# Recognizing a cysteine-rich loop surface on ferredoxin

A protein surface made of short loops poses a mixed chemical problem. Its nonpolar side chains invite burial, but its exposed backbone groups need hydrogen-bond partners once water is displaced. This site on a bacterial ferredoxin combined both features with an acidic rim, and the binder facing it was a helical miniprotein of 83 residues. Nothing was measured at the bench: all structures and effects on binding were computed predictions.

Target sequence: MADKNDKVAENIDGVWYVDNNCISCGLCISEAPEVFKTNDEDKAYVFHQVPADDPEAKSAMDSCPVEAIGNDG

Starting binder: GKFMKLSDKDIRKHIKKTAKRFVAYLKKLKDDDDAEDAFKKAAKKFARVMKDLLEKALGADKVKAMENGDADEIYETLKDFAS

Structure prediction before any mutation:
């Protein structure tokens, strides 16, 4: 489960966020390019909020091997 | 960063960085006696979701071995690659 108390700093406010466990795999950006992009440390972050049930964002969350993506923010 | 702007060498370097970070993540789970299930799930998921990128970095034979192997085999393969 992602840690909403350890968010990547660049996340905009909203239900979706990436925490600092991000391993920079690029999968979430590939699956939900309208939601995620990378910062200067190659960590993913949310730059555009979508509803919590958005299918692409949910797919990105489910694919993350380190469970760094949450929608309880 | 999108991969389409990177050279082949830069893409392989990025995959190696990802593997280093994931090995460190798995090491934390491996060192936690209560995290054996999480270790197994994370290793298996990584091998499945990263298959295409790992094939470019390690070759198809090693990826096939990882898919057929247990979580410890996946961890050791990634650790050797990232070293």
């Amino acid at each position: 489960m992602a840690d909403k108390n350890d968010k990547v700093a660049e996340n905009i406010d909203g239900v979706w966020y990436v925490d600092n466990n991000c391993i920079s795999c690029g999968l979430c950006i590939s699956e939900a390019p309208e939601v995620f992009k990378t910062n200067d440390e190659d960590k993913a972050y949310v730059f555009h909020q979508v509803p919590a049930d958005d299918p692409e964002a949910k797919s990105a969350m489910d694919s993350c091997p380190v469970e760094a993506i949450g929608n309880d923010g | 960063g999108k991969f389409m702007k990177l050279s082949d060498k830069d893409i392989r370097k990025h995959i190696k960085k990802t593997a280093k970070r994931f090995v460190a993540y798995l090491k934390k789970l491996k060192d936690d006696d209560d995290a054996e299930d999480a270790f197994k799930k994370a290793a298996k998921k990584f091998a499945r979701v990263m298959k295409d990128l790992l094939e470019k970095a390690l070759g198809a034979d090693k990826v096939k071995a990882m898919e057929n192997g247990d979580a410890d085999e996946i961890y050791e393969t990634l650790k050797d690659f990232a070293s």

Binder helix 1 ran along target I23, S24 and C25, while helix 2 covered target L27 and the stretch from D62 to P65. This design was the first reference, and each mutant was made from, and compared with, the best design so far.

## F3A + F46L

This mutant was a poorer predicted binder. In the reference, binder F3 in the N-terminal loop rested on target G26, and F46 in helix 2 lay against target I23 and P65. Smaller side chains may have covered less of this surface, but the mutant could not be placed reliably.

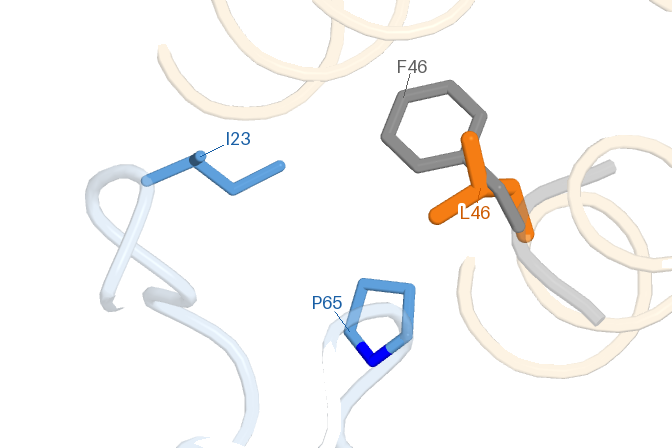
F46L beside target I23 and P65, with the old side chain gray, the new one orange and target residues blue. Throughout, dashed lines are the polar contacts of just the one model drawn; the text counts only contacts that most of the models share.

## R21L + Y25T + F46I

These substitutions were predicted to diminish binding greatly. On helix 1, binder R21 had hydrogen-bonded to target S24 and the E41 backbone, and Y25 had covered target N21 and V66. The new contacts were uncertain, though the β-branched threonine and isoleucine may have lacked the reach of the rings they replaced.

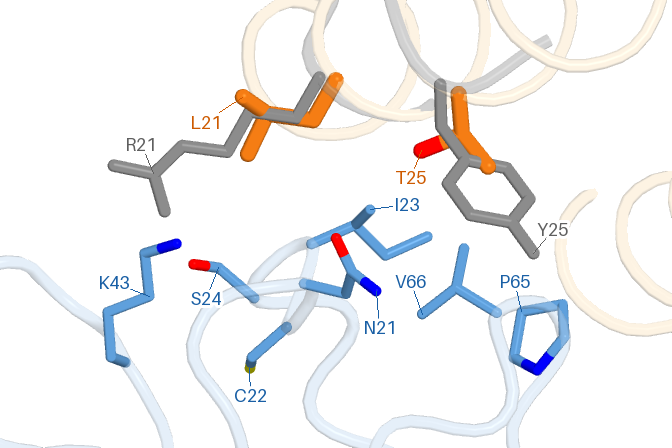
R21L and Y25T, overlaid on the reference pose, near target N21, I23, S24 and V66.

## K45M + F46V + V49L

A much poorer predicted binder resulted, with no dependable bound arrangement. All three positions lay on helix 2, where K45 had hydrogen-bonded to the backbone of target D62 and C64, and V49 had met target L27 and S63. Methionine cannot donate those bonds, one plausible cost among several.

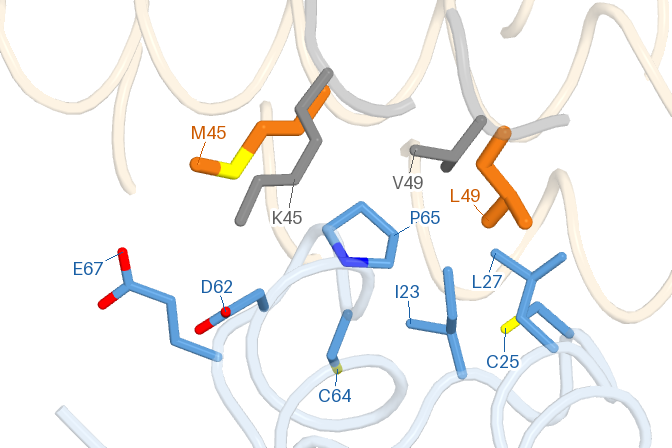
K45M and V49L, overlaid on the reference pose, near target L27, D62, C64 and P65.

## R21F + K45F

The two phenylalanines were predicted to diminish binding sharply. Both original binder side chains had donated hydrogen bonds to the target backbone, which a phenyl ring cannot do. With the mutant's placement unresolved, the loss could not be assigned to either position.

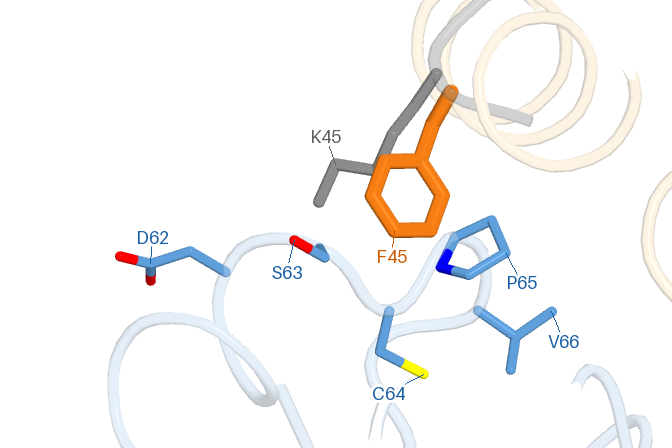
K45F, overlaid on the reference pose, near target D62, C64 and P65.

## T18I + R21K

This helix 1 pair made a poorer predicted binder. Binder T18 had touched target I23 and C25 while hydrogen-bonding to the S24 backbone. Lysine preserved the charge at position 21, but isoleucine removed the hydroxyl at 18, possibly leaving that backbone unpartnered. No reliable complex was available to confirm this.

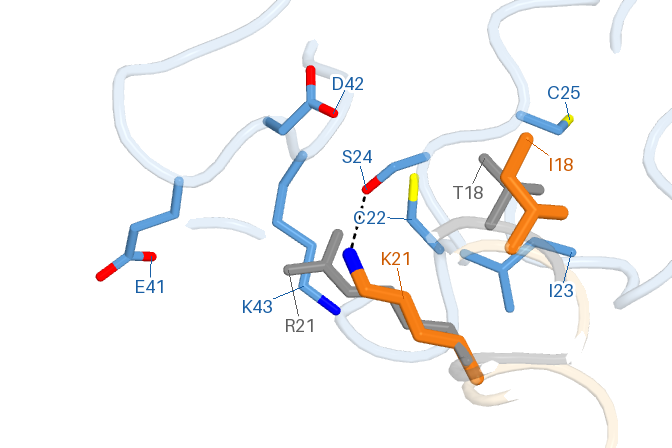
T18I and R21K beside target I23, S24, C25 and E41.

## F22N + F46K + V49A

Predicted binding was greatly diminished. Binder F22, F46 and V49 had formed a nonpolar face against target I23, L27, P65 and V66. An amide, a charge and a lone methyl probably suited that patch badly, although their contacts remained undefined.

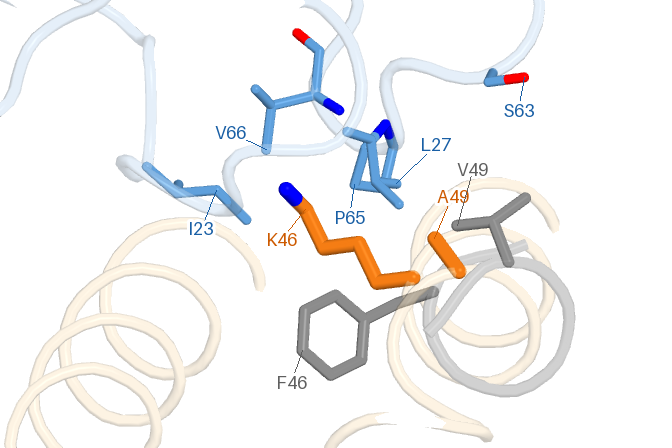
F46K and V49A, overlaid on the reference pose, near target I23, L27 and P65.

## H14T + F46L

The mutant was a far poorer predicted binder, and its position on the target was uncertain. Binder H14 in helix 1 had hydrogen-bonded to the target S24 backbone, perhaps beyond threonine's reach. F46L had now appeared in two losses, though never alone.

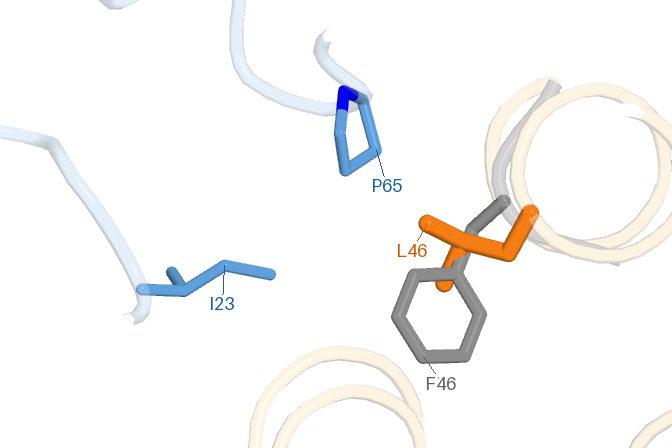
F46L beside target I23 and P65.

## K45R + M50I

Together these were predicted to diminish binding severely. Binder M50 in helix 2 had fitted against target C25 and L27, and K45 had engaged the target backbone. Charge and nonpolar character were both conserved, which suggested that shape mattered, though no trustworthy geometry emerged.

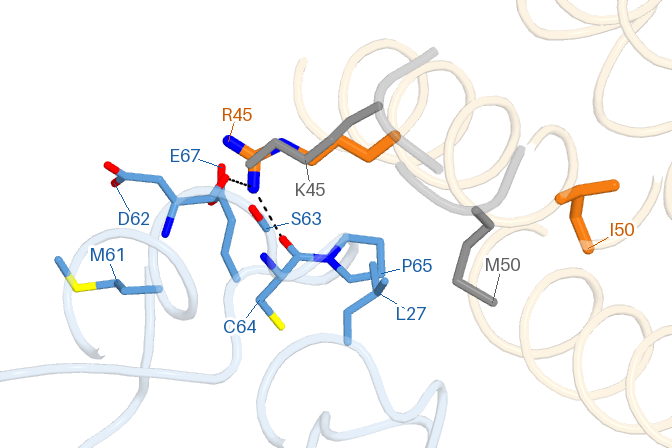
K45R and M50I beside target L27, D62, C64 and P65.

## R21F + V49W

This combination gave a much poorer predicted binder that lacked a convincing fit. Phenylalanine removed the polar groups of binder R21, and tryptophan may have crowded the space that V49 had occupied beside target L27 and S63.

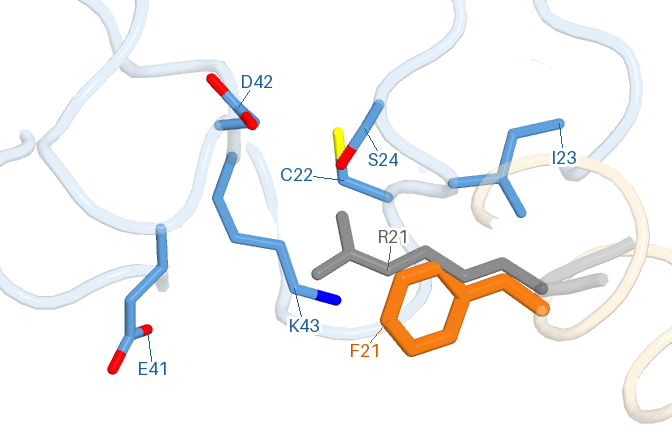
R21F beside target I23, S24 and E41.

## Y25F + A42W

The pair was predicted to diminish binding heavily. Binder Y25 lost only its hydroxyl, whereas A42 in helix 2, which had just grazed target P65, gained a large indole. Crowding was a reasonable inference, but the new contacts could not be established.

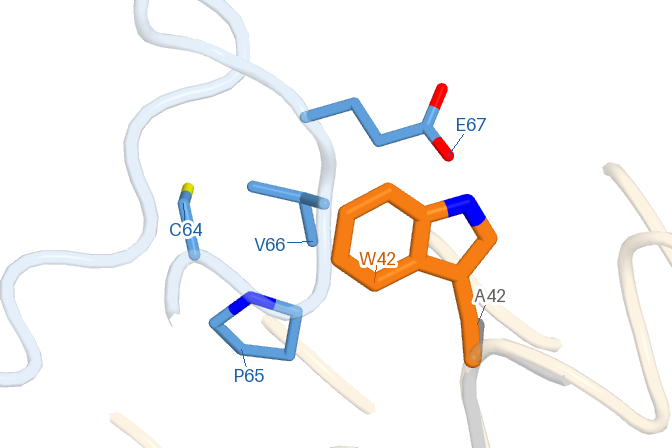
A42W, overlaid on the reference pose, near target P65, V66 and E67.

## G1Y + F22W + A42W

The result was a far poorer predicted binder with no settled orientation. Binder G1 had made no lasting contact, while F22 in helix 1 had lain against target I23 and V66. Two tryptophans near the target's P65 and V66 may have been too bulky.

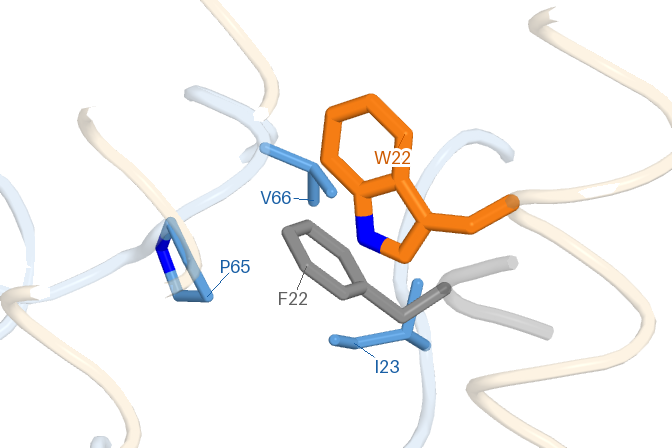
F22W, overlaid on the reference pose, near target I23, P65 and V66.

## K17E + R21H + M50I

These changes were predicted to diminish binding greatly. Binder K17 in helix 1 had formed a salt bridge with target D42, which glutamate would be expected to repel. That effect could not be separated from the other two substitutions, and the bound geometry was unclear.

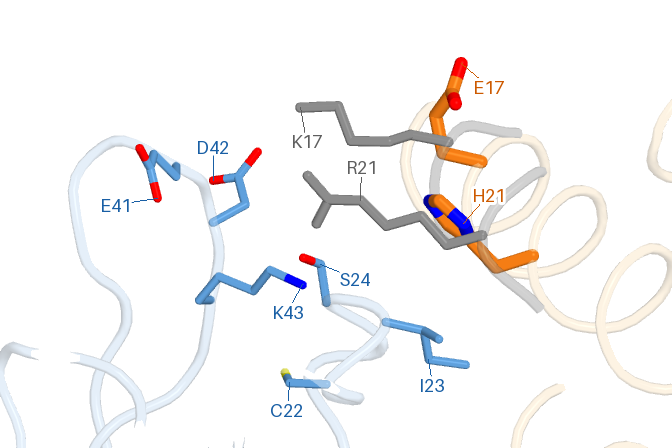
K17E and R21H beside target S24, E41 and D42.

## F3Y + K45Y

The tyrosines made a much poorer predicted binder, which could not be positioned with confidence. One added a hydroxyl to the ring that had faced target G26. The other replaced the flexible ammonium side chain of binder K45, perhaps fitting the target backbone less well. The starting design was still the reference.

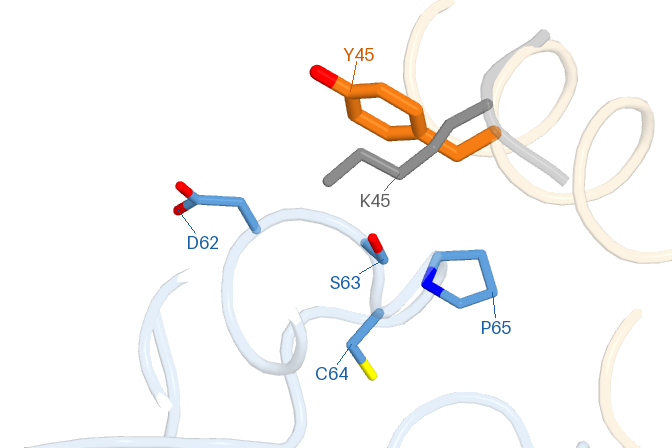
K45Y, overlaid on the reference pose, near target D62, S63, C64 and P65.

## R21N + F22L + K41R

This mutant was a far better predicted binder and became the reference. Binder N21 gave up arginine's hydrogen bonds to target S24 and E41 for one to the I23 backbone, while still touching I23. Binder L22 kept phenylalanine's contact with target I23 but not with V66. On helix 2, R41 formed a salt bridge with target E67, where K41 had lacked a steady partner, and binder H14 gained contact with target C25.

Shorter side chains at 21 and 22 may have let helix 1 settle more snugly against the loop, although no substitution was tested alone.

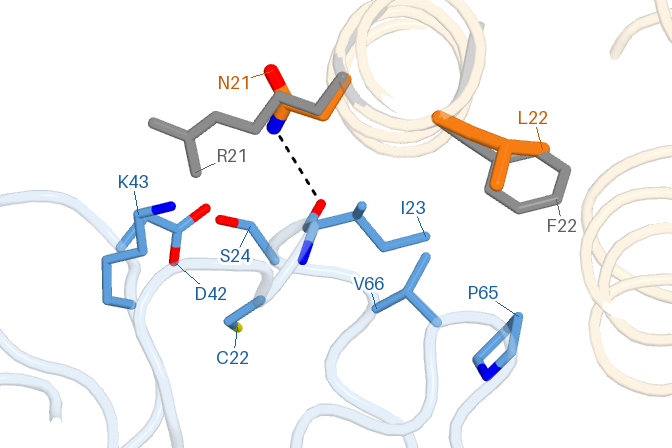
R21N and F22L beside target I23, S24 and V66.

## G1S + L6M

These N-terminal loop substitutions were predicted to boost binding, and both were carried forward. Binder S1 only brushed target S30, as glycine had, and neither residue at position 6 held a steady contact. The contacts did not explain the gain.

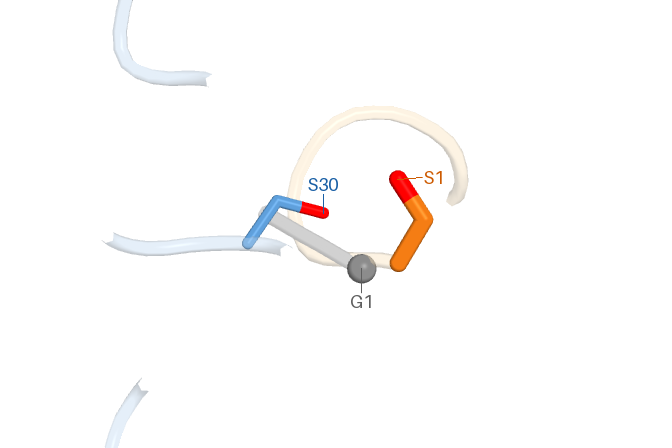
G1S beside target S30.

## R41K + K79A

Predicted binding was essentially unchanged, so the reference was kept. Binder K41 retained the salt bridge with target E67, and position 79 in helix 4 had no stable target contact before or after. Either cation apparently served at 41, suggesting that the earlier large gain owed more to R21N + F22L.

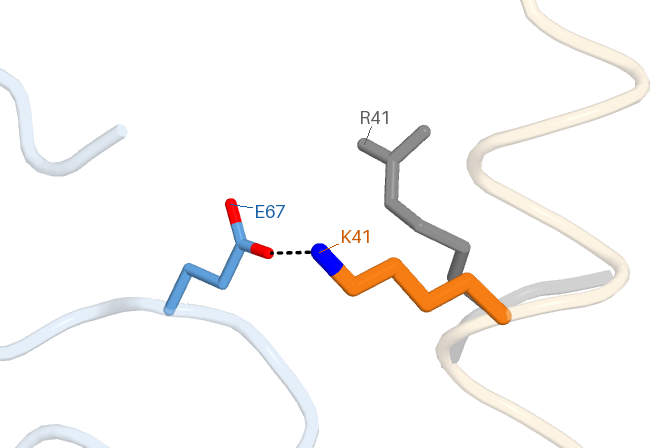
R41K beside target E67.

## F3L + D31K

A better predicted binder emerged and became the reference. Binder F3 had rested on target G26, whereas L3 only skimmed C25, G26 and L27. Position 31 in helix 1 made no lasting contact in either form. The contacts offered no clear explanation, though exchanging an acid for a base may have suited the target's net negative charge.

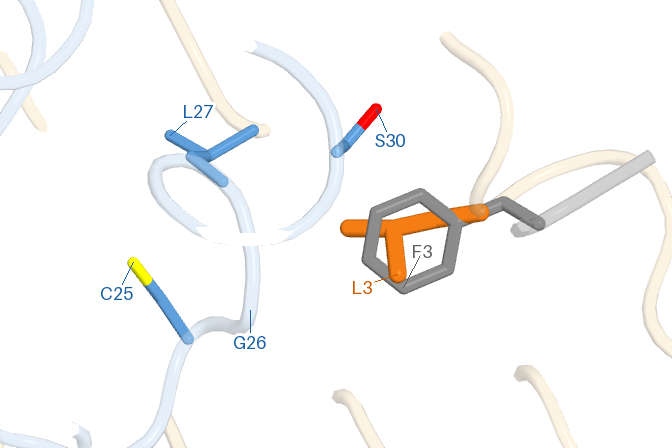
F3L beside target C25, G26, L27 and S30.

## K5G + K62A

This pair was predicted to diminish binding and was not retained. Neither binder position, 5 in the loop or 62 in helix 3, had a steady target contact before or after. Lost positive charge or a looser loop might have contributed, but the contacts gave no answer.

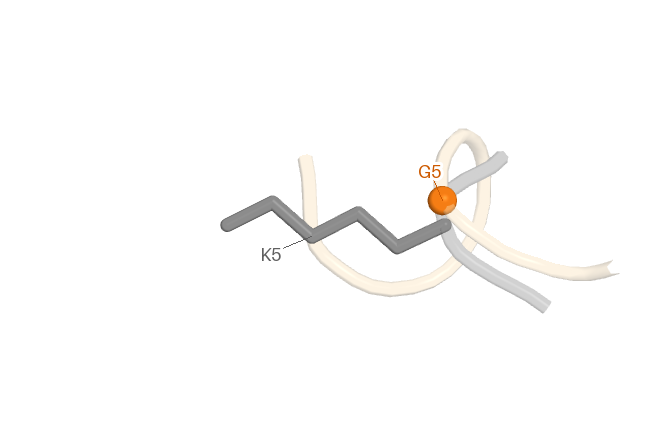
K5G, with no target residue near enough to be drawn.

## What this ferredoxin asked of a binder

The best design carried G1S + F3L + L6M + R21N + F22L + D31K + K41R. It was a far better predicted binder than the start, with a confidently modelled interface.

Final binder: SKLMKMSDKDIRKHIKKTAKNLVAYLKKLKKDDDAEDAFKRAAKKFARVMKDLLEKALGADKVKAMENGDADEIYETLKDFAS

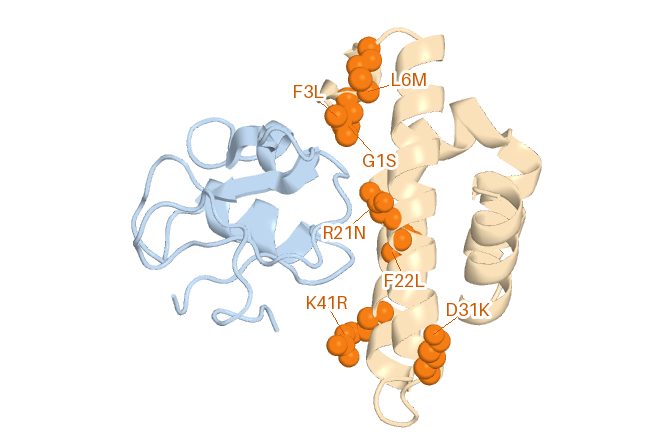
The final complex, with the target pale blue, the binder pale orange and side chains that differ from the start as orange spheres.

The predictions favored a nonpolar center of well-matched size. Binder L22 and F46 covered target I23, with F46 also on P65, while binder V49 and M50 covered target L27, and binder Y25 lay on target V66. Around them, polar side chains read the exposed backbone: binder H14, T18 and N21 bonded to target C25, S24 and I23, respectively, and binder K45 to target D62. At the rim, the favored design paired binder K17 with target D42, arginine or lysine at 41 with target E67, and binder K28 with target N21.

The predictions disfavored mutants that replaced binder K45, F46 or M50, put tryptophan at 22, 42 or 49, made the center polar, or reversed the charge at 17. Because these substitutions always came with others, each warning remained an inference. Overall, the models favored compact side chains at binder 21 and 22, hydrogen-bond partners for the loop backbone, and positive charge facing the acidic rim.